# Interface edits in a minibinder against Arcobacter ribosomal protein bS6

The binder covers the face of a β-sheet on Arcobacter small ribosomal subunit protein bS6, together with a neighboring loop and part of the C-terminal helix. This surface mixes aliphatic and aromatic side chains with charged ones.

Target sequence: MSKIKHYETMFILKPTLTEEETVAQIENIRAIIEKNGGEIAAFENVGIKELAYEIEKCKRGYYYVIYFRGNPSGIAEIERNYRINENLIRFIFIKYDSKKEVASWTKMSEEAAKKASK

Starting minibinder, 94 residues: GEKTVIFRLKEQPIDDLIEKLKKGAREVIIIFLDKPDDEENRFLFLEGLKLAQEYGVEEVIIVDKKSGEMKIDLKKKPVNPSIVWNEVVEKANQ

Structure prediction before any mutation:
């Protein structure tokens, strides 16, 4: 029997996306997470950053973080959708398991939610 | 392959680390070239430590000019890179 786990995903979108395209991509990513049983707890727009080195001919990228809860059974499909998305130049998923890790996840997600309250 | 692999954040592409890890490594040294507490450093650190674990690296040494070295033992169980990151930042801010 699977338990709900706490996840963070940090991803970088191509800098060539317009503002409207970026919003659409973020909504698509949120939808992929929710469709696969994820409950989004917080979202953080980190901003555009100059990359220390070129990734897929991009010298800059839009950085985002999503904190979500979900069943581990849905994570593989979320990752698959990330891998095929040409607008995601890099990404990572972090699972938080122990009580100490979940406490850290909770603090970080609450901080992200405060920044996003507009 | 190399017994010890060095990964300098913001200087070396992650693909360089991957190529070296494919050849085998026992130890990875992750080096901060500037203040650790920054989002690009966080992303690169999370990637580097996660890859080191996936490739079976036994030990990671984290180096920061100000706070010195921190050793992470990977032989017995995996670590959460984000939790290690928090410890790195906390130490650097002392």
């Amino acid at each position: 029997m699977s338990k709900i786990k706490h996840y963070e995903t940090m991803f970088i979108l191509k800098p060539t996306l317009t503002e409207e395209e970026t919003v659409a991509q973020i909504e698509n990513i949120r939808a992929i997470i929710e469709k696969n049983g994820g409950e989004i707890a917080a979202f953080e727009n980190v901003g555009i950053k100059e990359l220390a080195y070129e990734i897929e001919k991009c010298k800059r990228g839009y950085y985002y973080v999503i904190y979500f809860r979900g069943n581990p059974s849905g994570i593989a499909e979320i990752e698959r959708n990330y891998r095929i998305n040409e607008n995601l130049i890099r990404f990572i998923f972090i699972k938080y398991d122990s009580k100490k890790e979940v406490a850290s996840w909770t603090k970080m997600s609450e901080e992200a939610a405060k920044k996003a309250s507009k | 392959g190399e017994k010890t692999v060095i990964f300098r954040l913001k200087e070396q592409p992650i693909d360089d680390l991957i190529e070296k890890l494919k050849k085998g490594a026992r130890e990875v040294i992750i080096i901060f070239l500037d203040k650790p507490d920054d989002e690009e450093n966080r992303f690169l650190f999370l990637e580097g430590l996660k890859l080191a674990q996936e490739y079976g690296v036994e030990e990671v040494i984290i180096v920061d000019k100000k706070s010195g070295e921190m050793k992470i033992d990977l032989k017995k169980k995996p670590v959460n890179p984000s939790i290690v990151w928090n410890e790195v930042v906390e130490k650097a801010n002392q």

Binder helix 2 lies across the sheet, around target M10, I12, Y63 and R90, and reaches the loop bearing A52 and Y53. Binder helix 3 and the loop before it meet target I94 to Y96 and the helix bearing E101 and S104. All structures and binding changes described here are computational predictions, not experimental observations. Each mutant is made from, and compared with, the best design so far, called the working design.

## 1. Q12F/E40Y

Binder loop residue Q12 grazes target Y53, while E40 in helix 2 rests against target L51 and A52 and hydrogen-bonds to the A52 backbone. The Q12F/E40Y variant is predicted to bind the target worse. F12 remains peripheral, and Y40 keeps the glutamate's contacts while adding target Y63, so the contacts do not explain the loss.

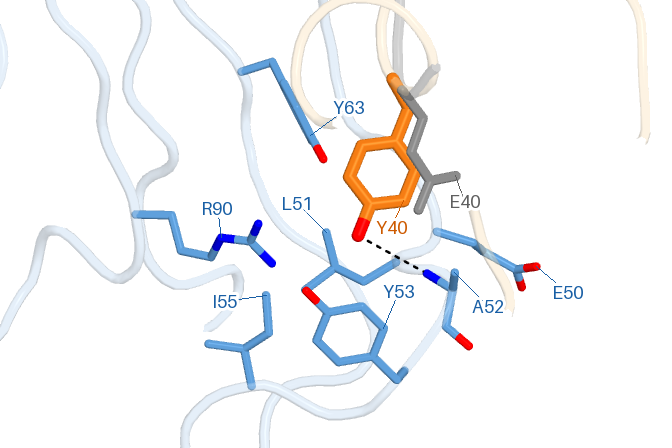
E40Y near target L51, A52 and Y63, with the old side chain gray, the new one orange and target residues blue. Dashes in these pictures mark polar contacts in a single prediction; only those that persist from model to model count as bonds in the text.

## 2. E39Q

Binder E39, in helix 2, lies against target V46. In the model, E39Q raises affinity, and it enters the working design. Q39 touches target M10 as well as V46, although binder E40 loses target L51. Removing a charge probably makes it cheaper to bury this position against nonpolar side chains.

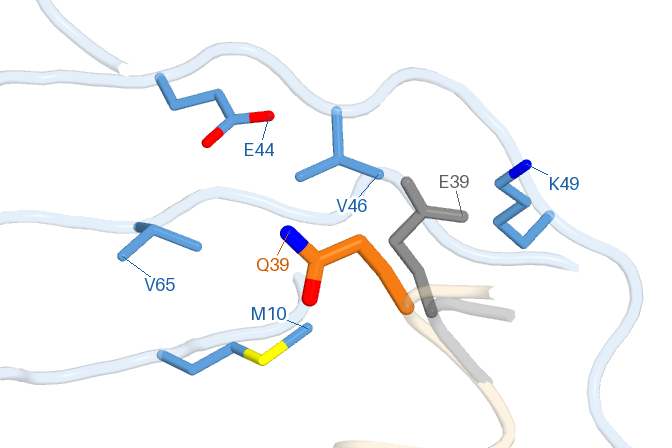
E39Q beside target M10, E44 and V46.

## 3. E27R/E40I

Binder E27, in strand 2, has no lasting target contact, and E40 hydrogen-bonds to the backbone of target A52. E27R/E40I is computed to be favorable for binding, and both edits are carried forward. I40 trades the hydrogen bond for contact with target K49, binder E47 settles against target R90, and R27 stays off the interface. Isoleucine may suit the aliphatic stem of the lysine, but the pair also makes the binder less negative, and neither edit can be credited alone.

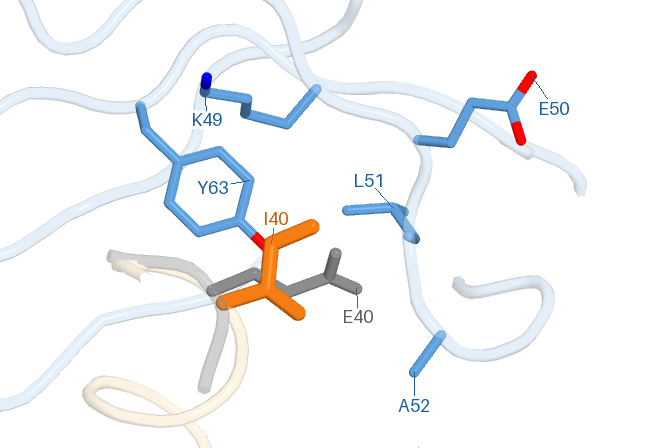
E40I beside target K49, L51 and A52.

## 4. R42L/K50L

In binder helix 2, R42 forms a salt bridge with target E8, and K50 lies along target I92 and hydrogen-bonds to the F93 backbone. The R42L/K50L change hurts predicted binding. L42 meets target M10 and L50 retains I92, but both polar links disappear and several other contacts rearrange. The added nonpolar contact apparently fails to repay those losses.

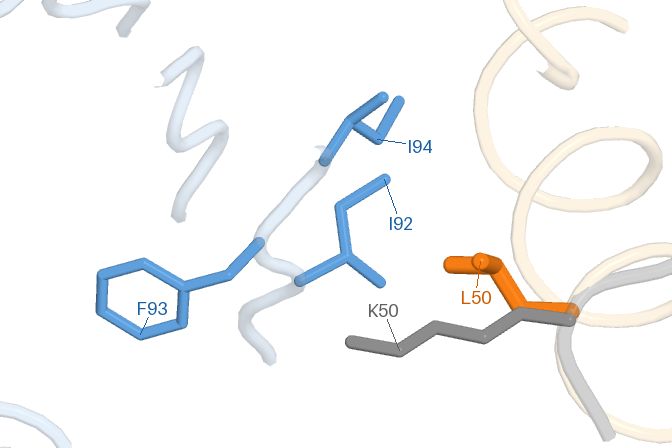
K50L beside target I92, F93 and I94.

## 5. N80W

Binder N80, in the loop before helix 3, hydrogen-bonds to the backbone of target K95 and nestles against Y96 and E101. Placed in the working design, N80W shifts predicted binding very unfavorably. The model cannot place this mutant reliably on the target. An indole is probably too large for the site and cannot reproduce the amide's hydrogen bonding.

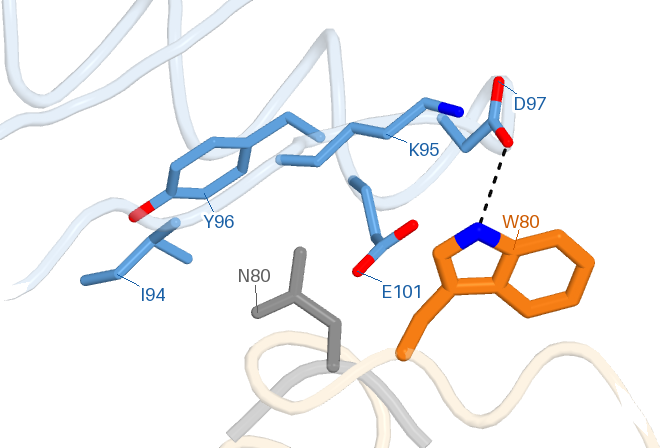
N80W beside target K95, Y96 and E101.

## 6. E47G/E87S

Binder E47, in helix 2, lies against target R90 and forms a salt bridge with it, while E87 in helix 3 only brushes target K100. The E47G/E87S variant is expected to bind more weakly. G47 has just a glancing contact with target I92, and S87 has no stable partner. Binder D15 pairs with R90 instead, seemingly without compensating. Glycine may also destabilize the helix, although the two edits are not separated.

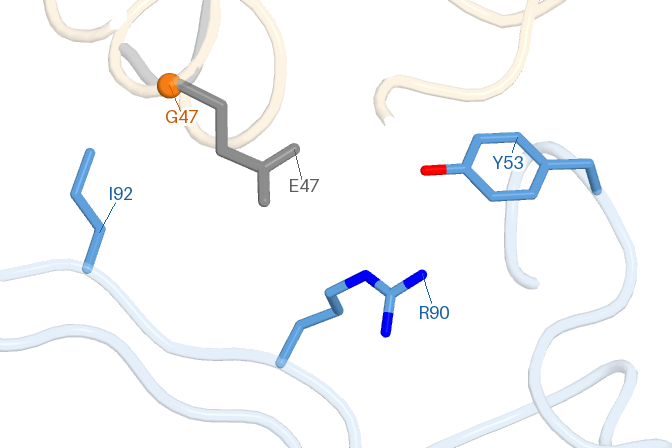
E47G beside target Y53, R90 and I92.

## 7. Q39I

Binder Q39 contacts M10 and V46 on the target sheet. The modelled effect of Q39I is to raise affinity, and the edit is kept. I39 holds both contacts and adds target K49, while binder F43 loses target I92. The progression from glutamate through glutamine to isoleucine suggests that this patch rewards increasingly nonpolar side chains.

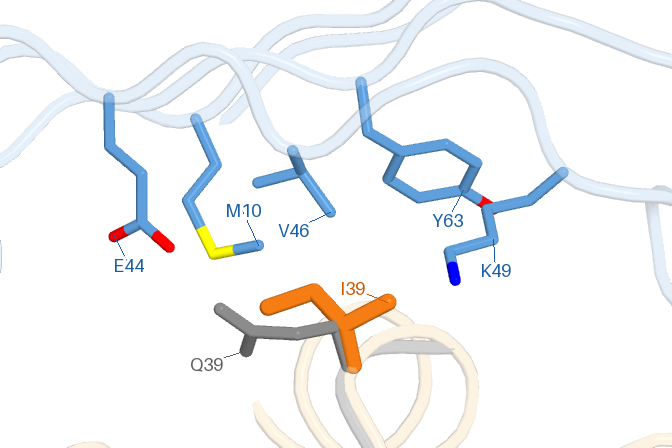
Q39I beside target M10, V46 and K49.

## 8. I14L/N80I

Binder I14, in helix 1, hydrogen-bonds through its backbone to target Y53. Binder N80 touches target Y96 and now hydrogen-bonds to E101 as well as the K95 backbone. I14L/N80I is predicted to be strongly unfavorable for binding, and no dependable bound arrangement emerges. Leucine retains the backbone groups at position 14, whereas isoleucine removes the amide at 80. Together with N80W, this points to the lost asparagine as the likelier cause.

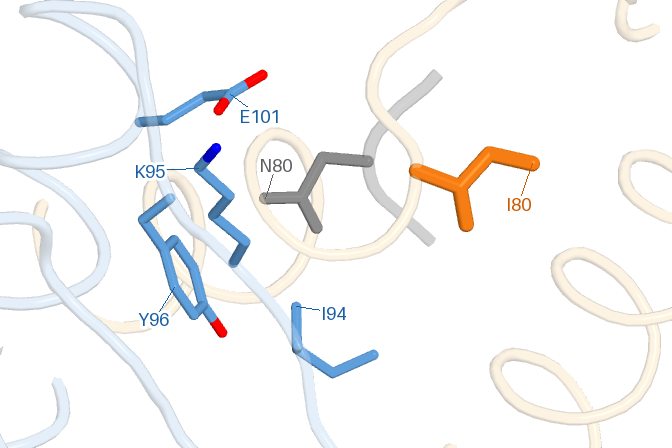
N80I, laid onto the earlier design's pose, beside target K95, Y96 and E101.

## 9. P81R

Binder P81 begins helix 3 and sits against target I94. The P81R change greatly hurts computed binding. R81 hydrogen-bonds to the backbone of target F93, while binder K50 loses its own bond there and its contact with I92. The salt bridge from binder E47 to target R90 also breaks, although binder F43, L46 and E47 gain contact with I92. The long arginine plausibly displaces K50 and disturbs the seating of helix 2.

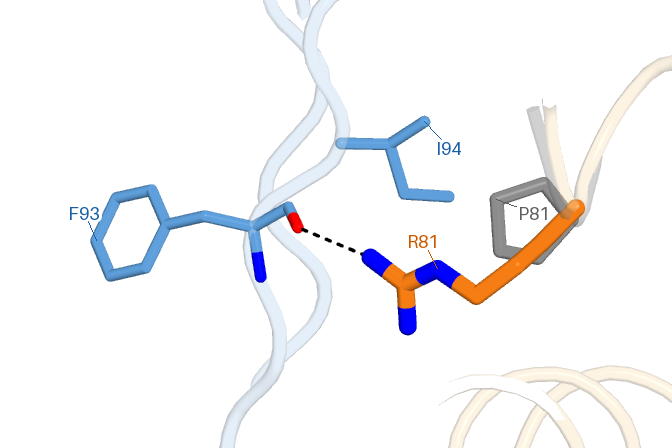
P81R beside target F93 and I94.

## 10. F43N/N86L

Binder F43, in helix 2, sits among target M10, I12, Y63, R90 and F91, and N86 in helix 3 hydrogen-bonds to target S104. Introduced into the working design, F43N/N86L shifts predicted binding sharply downward. The complex is too uncertain to assign contacts. A small polar amide probably cannot fill the ring's largely hydrophobic site, and leucine's inability to bond to S104 may add to the cost.

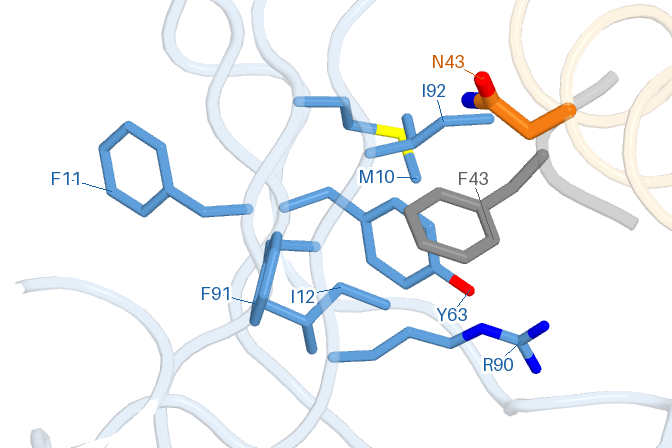
F43N among target M10, I12, Y63, R90 and F91.

## 11. I40E/W85Y

Binder I40 touches target K49, while W85 in helix 3 makes no persistent target contact. The I40E/W85Y variant is predicted to bind about equally well, and the working design is unchanged. E40 recovers target L51, A52 and the A52 backbone hydrogen bond, and Y85 stays off the interface. Binder I39 gains target Y63 and F43 regains I92, but P81 loses I94. These exchanges may roughly cancel.

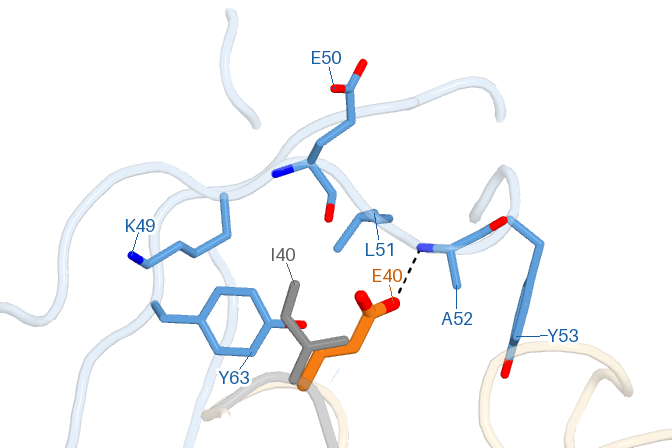
I40E beside target K49, L51, A52 and Y63.

## 12. K50Y/I83K

Binder K50 engages target I92 and the F93 backbone, and I83 in helix 3 leans on target E101. In the model, K50Y/I83K lowers affinity severely. Y50 finds no regular partner, and K83 only skims E101 despite their opposite charges. Binder N80 and P81 also lose target Y96 and I94, respectively. The grip along this target strand appears to loosen, and either edit could be responsible.

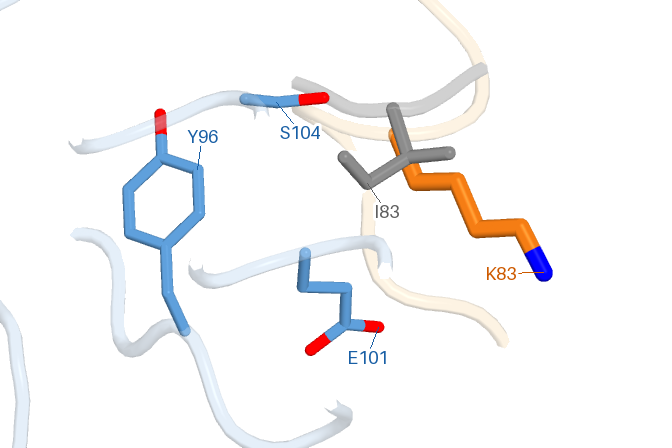
I83K beside target Y96, E101 and S104.

## 13. I83A

Here binder I83, which lies against target E101, is edited alone. I83A is computed to be highly unfavorable for binding. A83 scarcely reaches E101, and binder N80 again loses target Y96. The bulk of isoleucine probably both covers the target helix and supports the neighboring binder loop.

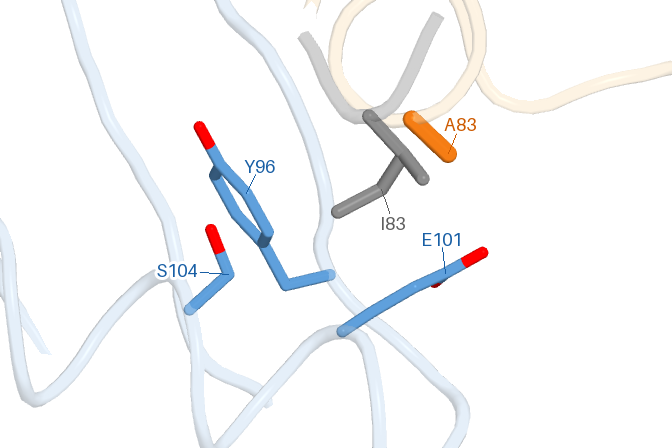
I83A beside target Y96, E101 and S104.

## 14. I83Q

Glutamine now replaces the same binder isoleucine opposite target E101. The I83Q change hurts predicted binding, though less than I83A. Q83 maintains the E101 contact and hydrogen-bonds to target S104, and binder F43 regains target I92. Glutamine may supply some of the needed bulk, while its new bond fails to repay the cost of taking an amide out of water.

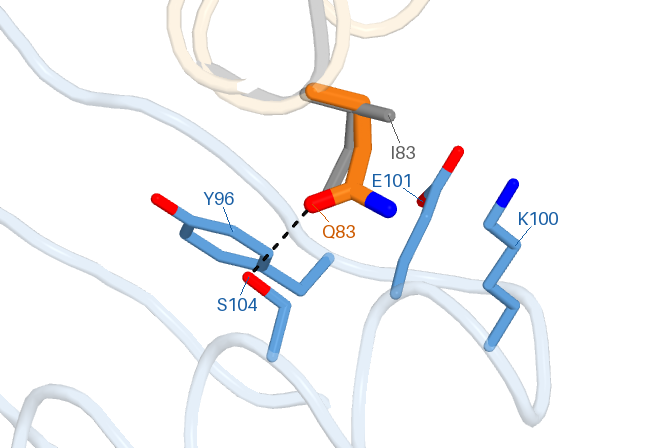
I83Q beside target Y96, K100, E101 and S104.

## 15. P81W/N86Y

In binder helix 3, P81 contacts target I94 and N86 hydrogen-bonds to target S104. In the working design, P81W/N86Y produces a large unfavorable shift in modelled binding. W81 only grazes target F93 and I94, and Y86 bonds to target K107 instead. As with P81R, binder K50 loses its bond to the F93 backbone. This suggests that large residues fit poorly at 81, although N86Y may contribute.

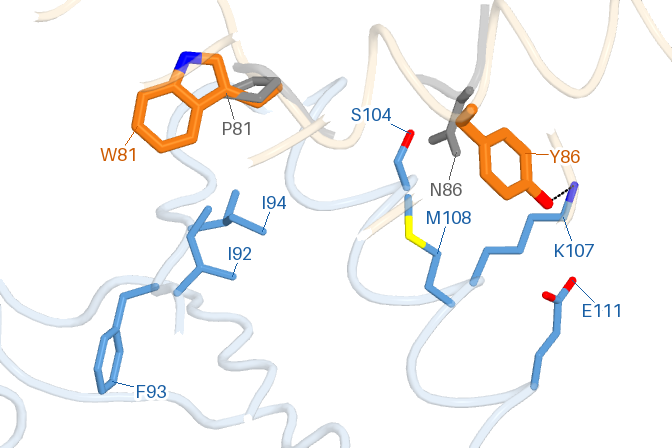
P81W and N86Y near target F93, I94, S104 and K107.

## 16. R42E/K50D

Binder R42 pairs with target E8, and K50 meets target I92 and the F93 backbone. The R42E/K50D variant is predicted to bind far worse, and its position on the target is unresolved. Glutamate would likely repel E8, while aspartate is short and cannot donate a hydrogen bond to a backbone carbonyl. The share of each edit is unknown.

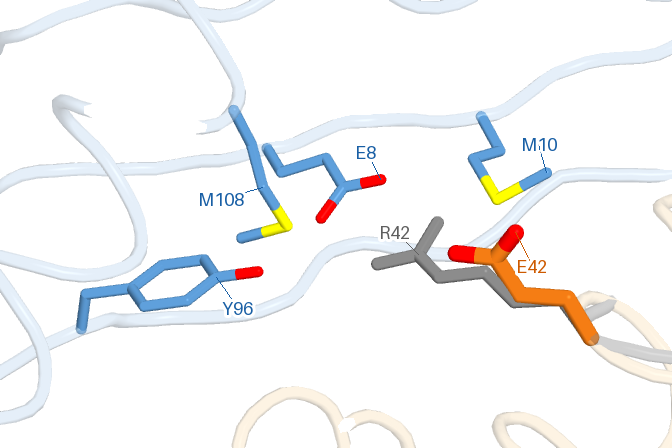
R42E, laid onto the earlier design's pose, near target E8 and M10.

## 17. D15E/I40E

Binder D15, in helix 1, has no consistent target partner, and I40 rests against target K49. The computed effect of D15E/I40E is to leave affinity about unchanged, and neither edit is kept. E15 forms a salt bridge with target R90, and E40 regains target L51, A52 and the backbone hydrogen bond. Other contacts shift as in mutant 11. Both mutants suggest that glutamate and isoleucine are comparable at position 40 once I39 is present.

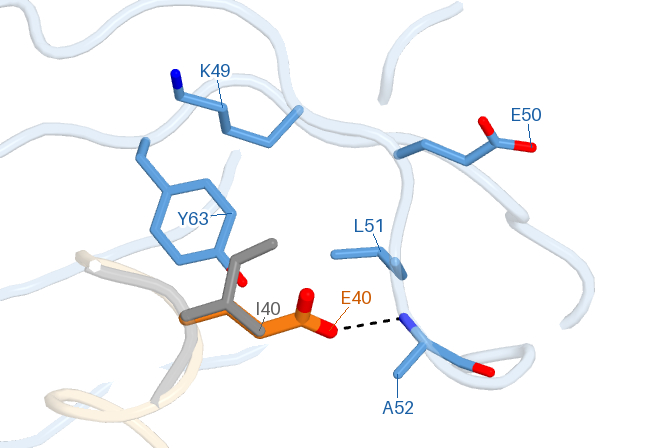
I40E near target K49, E50, L51 and A52.

## The final design and what the target favors

The best design carries E27R/E39I/E40I, accumulated through mutants 2, 3 and 7. It is predicted to bind far better than the starting design, with a confidently modelled interface.

Final sequence: GEKTVIFRLKEQPIDDLIEKLKKGARRVIIIFLDKPDDIINRFLFLEGLKLAQEYGVEEVIIVDKKSGEMKIDLKKKPVNPSIVWNEVVEKANQ

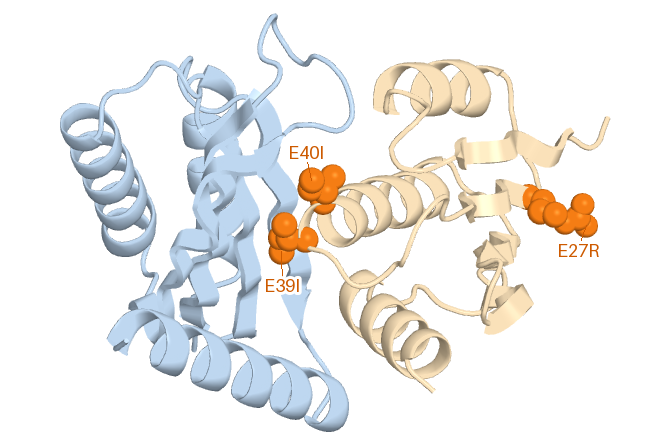
The final complex, with the target pale blue, the binder pale orange and side chains that differ from the start as orange spheres.

On binder helix 2, the predictions favor a nonpolar center flanked by charged side chains. The clearest gain comes from isoleucine at 39, against target M10, V46 and K49, next to the aromatic ring of binder F43. Position 40 appears to accept isoleucine or glutamate. Binder R42, E47 and K50 supply polar links to target E8, R90 and the F93 backbone, respectively, although the evidence for these and for F43 comes from paired edits.

Around binder helix 3, the predictions favor a small hydrogen-bonding amide at 80, a compact proline at 81 and a bulky aliphatic residue at 83, with N86 retained opposite target S104 on less direct evidence. They disfavor large residues at 80 or 81, small or polar ones at 83, and removal or reversal of the flanking charges on helix 2. A new hydrogen bond or salt bridge does not by itself ensure better predicted binding, especially when it costs an existing close fit.